Q: One serine stands out at this site: it sits in the Asp-Ser-Leu motif, where carrier domains typically bear their phosphopantetheine arm. The target is the carrier domain of the highly reducing polyketide synthase AFT9-1 from Alternaria alternata: TRDFEKISQLMALWIGEKVANLVAADASEVDLGSSIADFYVDSLIIIELRNWINRELQASIFIPETMESQNLLSLGAKVASRS

The starting design is a helical minibinder of 72 residues: MSEEEKEALKEQMRSDFERKVERSREGLEQIRAEAEQGLPEEETEALLENNRRVYARNVRLGEQGYREVEAQ

The predicted pose of the binder on its target:
């Protein structure tokens, strides 16, 4: 639906901003078509991201889903469906 | 670039790599803690593989940077 698509995009933007903050990158450089793997984030960052998603976005997400999502928009949709 | 500048840059690169080695070790410690708190084996293995992948990439980048400094 349009509501789900809007929520998914919002989640993707928030996750992208968080990733940028964790790797000290400019949030304006975040492309929703990029994946977490594209950033080569280490396992400490992945764990912190998962914990942040669970705590702040109230979504239960698994580590492989974070790493294997094709892009931030796809990850945002998963988070939205579980929030 | 002077030889003094090259040696200073190499020392900075060595320090940066040592920091990345320490972060890899911290990652392994945290992964162990997550496993002890109940993280499933499949997820633990994914984190371990990512830790290895990132470390391998950092080694490659360090070697490339060293060669670039030598070439100046």
């Amino acid at each position: 639906t349009r509501d789900f698509e809007k929520i998914s995009q919002l989640m993707a933007l928030w996750i992208g901003e968080k990733v940028a903050n964790l790797v000290a990158a400019d949030a304006s450089e975040v492309d929703l078509g990029s994946s977490i793997a594209d950033f080569y984030v280490d396992s400490l960052i992945i764990i912190e991201l998962r914990n942040w998603i669970n705590r702040e976005l109230q979504a239960s997400i698994f580590i492989p889903e974070t790493m294997e999502s094709q892009n931030l928009l796809s990850l945002g949709a998963k988070v939205a469906s579980r929030s | 670039m002077s030889e003094e500048e090259k040696e200073a840059l190499k020392e900075q690169m060595r320090s940066d790599f040592e920091r990345k080695v320490e972060r890899s070790r911290e990652g392994l410690e945290q992964i162990r803690a997550e496993a002890e708190q109940g993280l499933p084996e499949e997820e633990t293995e994914a984190l371990l593989e990512n830790n290895r992948r990132v470390y391998a990439r950092n080694v490659r980048l360090g070697e490339q940077g060293y060669r670039e400094v030598e070439a100046q």

What is the evidence about binding?

A: Every structure and binding outcome here comes from computation, not experiment.

Q: In the binder's second helix, Glu43 touches target Phe62, Ile63 and Pro64, while Asn50 hydrogen-bonds to target Val41 and Ser43. Should glutamate 43 to asparagine with asparagine 50 to tryptophan be avoided?

A: Yes, predicted binding drops sharply from the start. No reliable binding arrangement emerges, and neither mutation can be blamed alone.

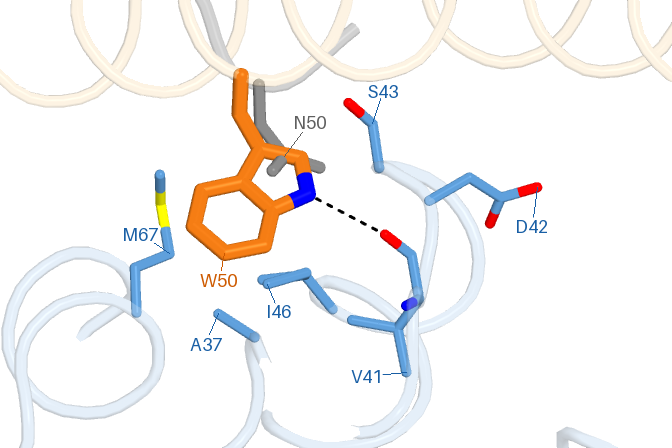
Asparagine 50 to tryptophan near target Val41, Ser43 and Met67, with the old side chain gray, the new one orange and target residues blue. Only one of the repeated predictions is pictured each time, with dashes for its possible hydrogen bonds; only those that persist from model to model count as bonds in the text.

Q: Binder Leu47 rests against target Ser43, Ile46, Ile47 and Ile63, and Asn50 also reaches that Ile46. How do you rate leucine 47 to tyrosine with asparagine 50 to tyrosine?

A: Very harmful to predicted binding, most likely. The binder cannot be placed with confidence, perhaps because two bulky rings crowd this patch.

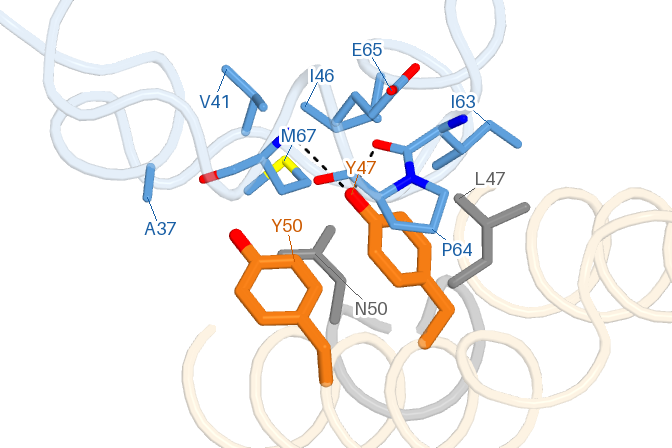
Leucine 47 and asparagine 50 to tyrosine, near target Ile46, Ile63 and Met67.

Q: Arg23, in the binder's first helix, forms a salt bridge with target Asp42 and touches Leu44. Is arginine 23 to tryptophan worth pursuing?

A: No, it is predicted to bind far worse. Tryptophan finds no lasting contact, and binder Glu34 loses its salt bridge to target Arg50, although binder Glu43 gains one. Losing the charge pair with Asp42 probably contributes.

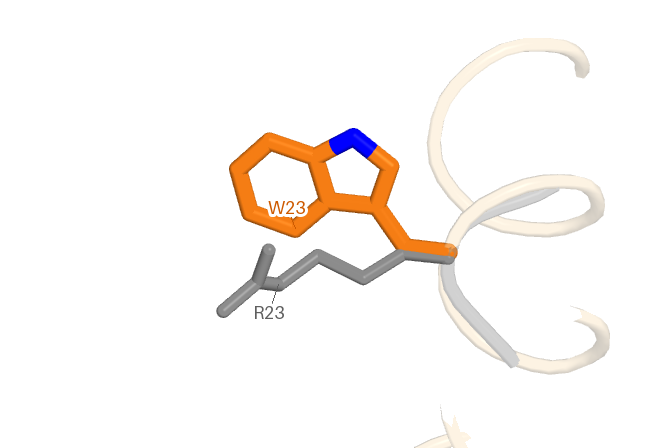
Arginine 23 to tryptophan, with the old binder laid onto the new pose.

Q: Binder Arg57, in the second helix, lies against target Tyr40. Is arginine 57 to valine enhancing, neutral or detrimental?

A: Neutral for predicted affinity, so it is not kept. Valine still touches Tyr40, suggesting that this contact needs no charge.

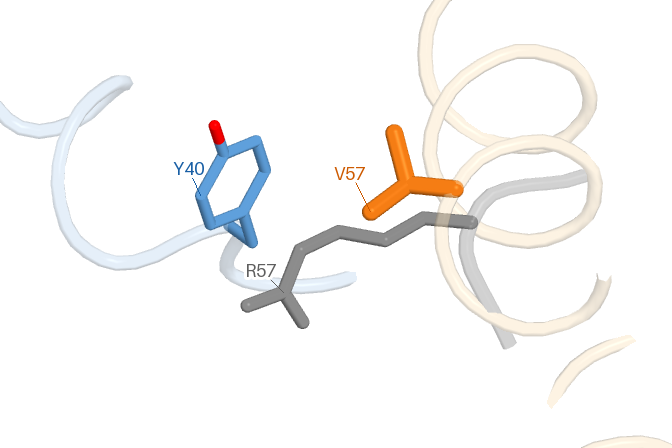
Arginine 57 to valine beside target Tyr40.

Q: With leucine 47 to glutamine, facing the target's cluster of isoleucines, would the binder hold on more firmly?

A: No, much less firmly in the prediction, with no dependable bound position. A polar amide is probably a poor partner for those hydrocarbon side chains.

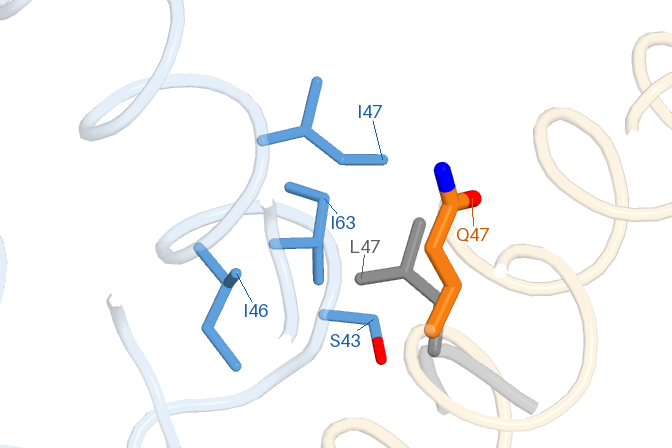
Leucine 47 to glutamine, laid onto the earlier pose near target Ser43, Ile46, Ile47 and Ile63.

Q: Binder Arg53, in the second helix, grazes target Ala37 and Tyr40. Should arginine 53 to tyrosine be avoided?

A: Not necessarily; it is predicted to be neutral. The ring only skims Tyr40, apparently adding little. The starting sequence remains the best design so far.

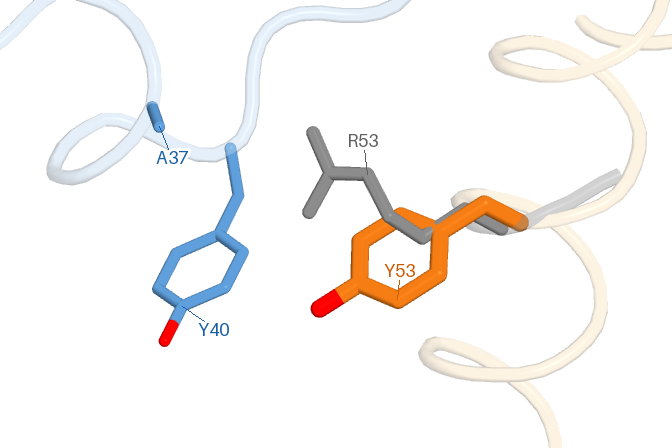
Arginine 53 to tyrosine near target Ala37 and Tyr40.

Q: Binder Glu26, in the first helix, brushes target Leu44, while Thr44 in the second has no regular partner. How do you rate glutamate 26 to leucine with threonine 44 to valine?

A: Beneficial to predicted binding, most likely, and both are carried forward. Leu26 still only brushes Leu44, Val44 has no consistent target contact, and binder Ile31 and Leu47 stop leaning on target Ser43. Leucine may suit a nonpolar neighbor better than glutamate does, but the contacts do not explain the gain or credit either mutation.

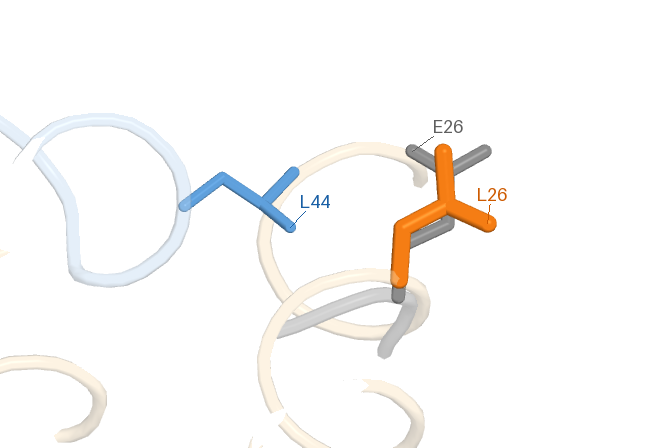
Glutamate 26 to leucine beside target Leu44.

Q: Binder Asn50 hydrogen-bonds to target Ser43 and the backbone of Val41, and touches Met67. Is asparagine 50 to phenylalanine worth pursuing?

A: Yes, it is predicted to bind better and becomes the best design so far. The ring lies across target Val41, Asp42, Ser43, Ile46 and Met67. Binder Asn51 gains a hydrogen bond to target Ser43, binder Glu34 gains one to target Asn51, and binder Leu39 meets target Ile63. Broader packing plausibly outweighs the lost hydrogen bonds. The earlier tryptophan and tyrosine here each came with another mutation, so their own effects remain unknown.

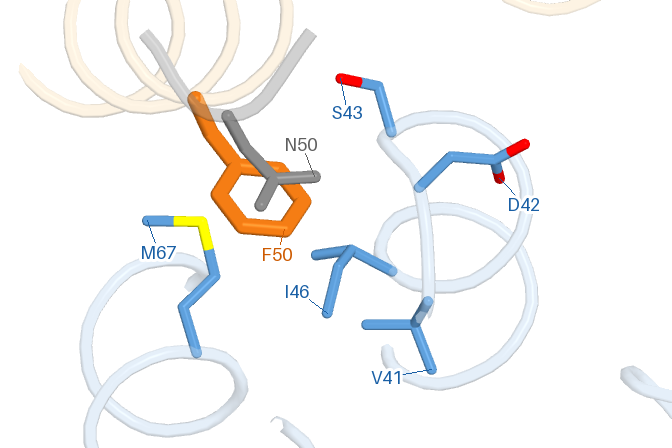
Asparagine 50 to phenylalanine among target Val41, Asp42, Ser43, Ile46 and Met67.

Q: In the binder's second helix, Ala46 skims target Pro64 and Met67, and Leu47 contacts target Ile46, Ile47 and Ile63. How would you classify alanine 46 to glutamate with leucine 47 to phenylalanine?

A: Strongly detrimental to computed affinity. Glu46 lands near the similarly charged target Glu68. Phe47 reaches target Ser43 and Met67 but leaves Ile46, while binder Glu34 and Leu39 lose contacts. Repulsion, bulk or both could be responsible.

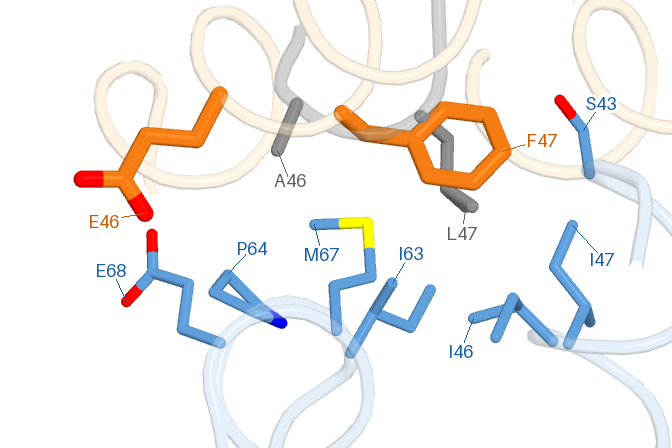
Alanine 46 to glutamate and leucine 47 to phenylalanine, near target Ile47, Ile63, Met67 and Glu68.

Q: Binder Ile31, in the first helix, lightly contacts target Ser43 and Ile47. Would isoleucine 31 to aspartate give a firmer hold?

A: No, a far weaker one is predicted, and the binder's placement becomes uncertain. So light a contact hardly explains this, though a charge here might be costly to bury or disturb the packing of the binder's helices.

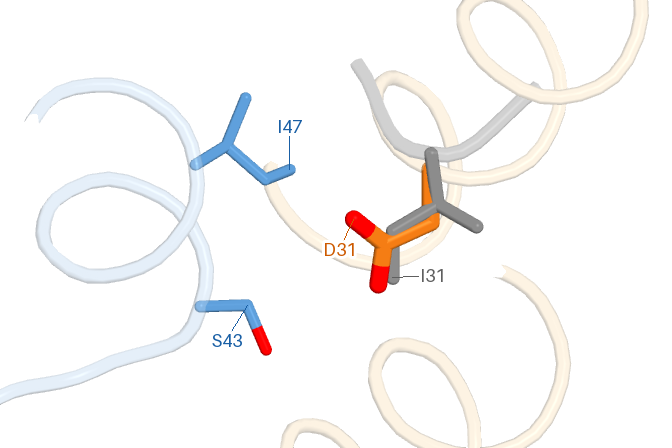
Isoleucine 31 to aspartate, laid onto the earlier pose near target Ser43 and Ile47.

Q: Binder Arg23 still pairs with target Asp42, and Leu47 sits against the target's isoleucines. Should arginine 23 to methionine with leucine 47 to phenylalanine be avoided?

A: Yes, modelled binding falls steeply, leaving no trustworthy complex. Methionine cannot form the salt bridge and phenylalanine may fit poorly, but their effects are not separated.

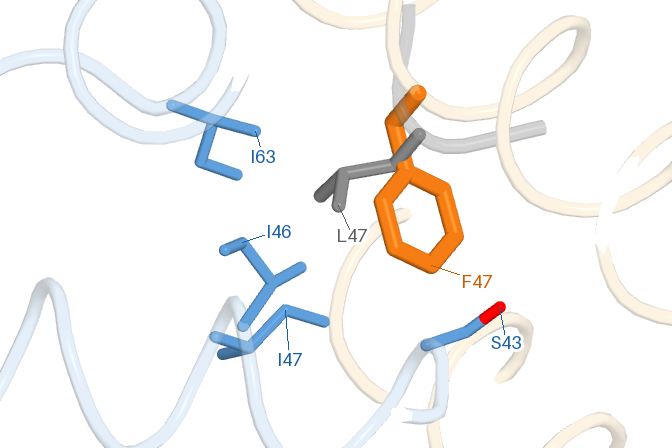
Leucine 47 to phenylalanine near target Ser43, Ile46, Ile47 and Ile63.

Q: How do you rate arginine 23 to isoleucine with glutamate 43 to arginine? These binder residues form salt bridges with target Asp42 and Arg50, respectively.

A: Very harmful, most likely, according to the prediction. No convincing bound arrangement appears. Removing both bridges and bringing a positive charge toward target Arg50 is a plausible cause.

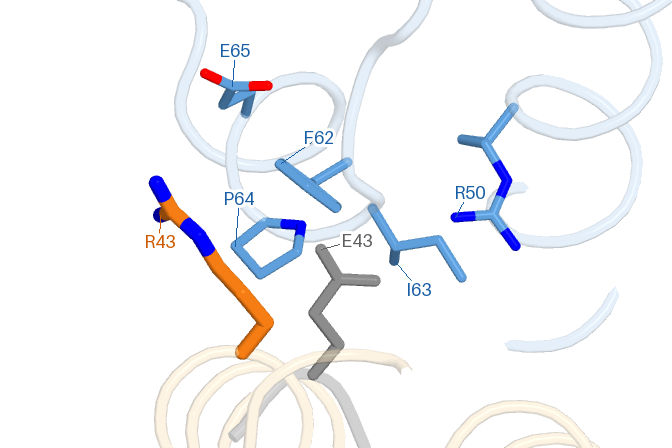
Glutamate 43 to arginine near target Arg50, Phe62, Ile63 and Pro64.

Q: In the binder's first helix, Leu26 now rests on target Leu44, and Gln30 on target Leu44 and Ile47. Is leucine 26 to alanine with glutamine 30 to arginine worth pursuing?

A: Not for binding; the prediction is about unchanged, and neither is kept. Arg30 preserves glutamine's contacts, while Ala26 scarcely reaches Leu44. The links from binder Glu34 to target Asn51 and binder Leu39 to target Ile63 disappear, suggesting that they are dispensable.

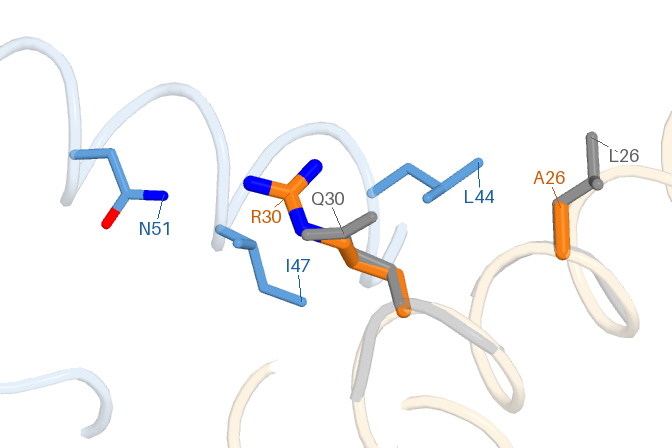
Leucine 26 to alanine and glutamine 30 to arginine, near target Leu44, Ile47 and Asn51.

Q: Binder Val21, in the first helix, makes no sustained target contact. How would you classify valine 21 to alanine?

A: Neutral for expected affinity. Alanine makes none either, which probably explains it.

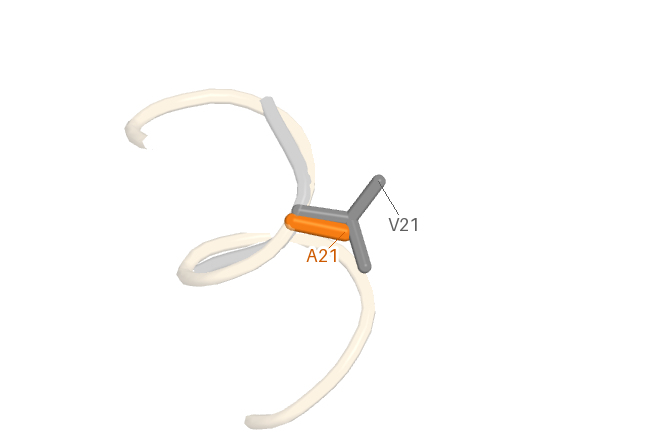
Valine 21 to alanine in the binder.

Q: Binder Ala33, in the same helix, also lacks a target partner. Would alanine 33 to lysine tighten the hold?

A: No, the binder is predicted to hold about as firmly as before. The added charge apparently finds nothing on the target to pair with.

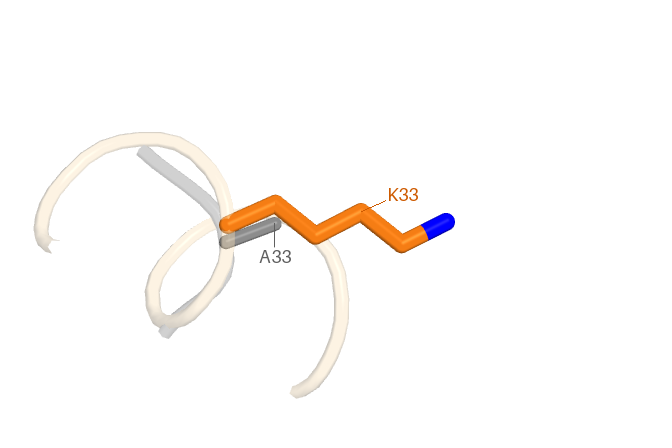
Alanine 33 to lysine in the binder.

Q: Should alanine 33 to lysine with glutamate 41 to proline be avoided? Glu41, early in the binder's second helix, does not engage the target either.

A: Not necessarily; the pair is predicted to be neutral and is not kept. Neither new residue settles against the target, and proline is often tolerated near the start of a helix.

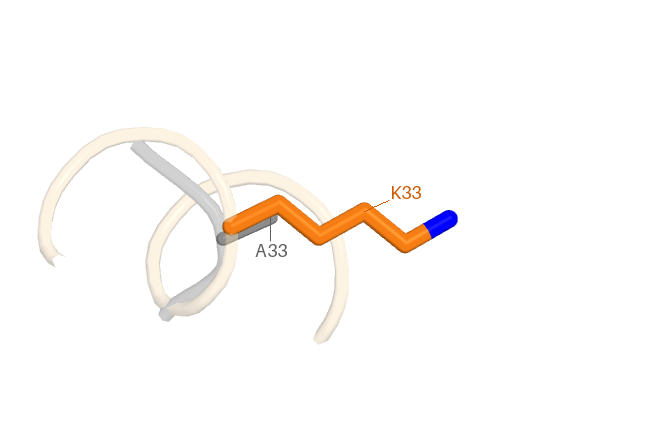
Alanine 33 to lysine in the paired variant.

Q: Which design is best overall?

A: The one carrying glutamate 26 to leucine, threonine 44 to valine and asparagine 50 to phenylalanine. It is predicted to bind far better than the start, with a confidently modelled interface: MSEEEKEALKEQMRSDFERKVERSRLGLEQIRAEAEQGLPEEEVEALLEFNRRVYARNVRLGEQGYREVEAQ

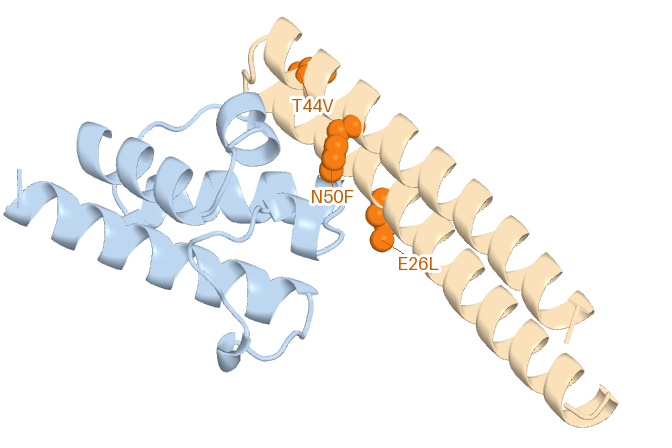
The final complex, with the target pale blue, the binder pale orange and side chains that differ from the start as orange spheres.

Q: What does this target want from a binder?

A: The predictions favor a fitted hydrophobic center flanked by complementary charges. At the center, binder Leu47 meets target Ile46, Ile47 and Ile63, and binder Phe50 covers the surface around target Ser43, to which binder Asn51 hydrogen-bonds. On one flank, positive binder Arg23 pairs with target Asp42. On the other, negative binder Glu34 and Glu43 pair with target Arg50. Binder Leu26 and Gln30 cover target Leu44, where some variation is tolerated, as it is at binder positions 21, 33, 41, 53 and 57.

The predictions argue against polar glutamine at binder position 47, charged aspartate at 31 and giving up the arginine at 23. Aromatic rings at 47, glutamate at 46 and replacements for Glu43 also look unfavorable, although that evidence comes only from paired mutations.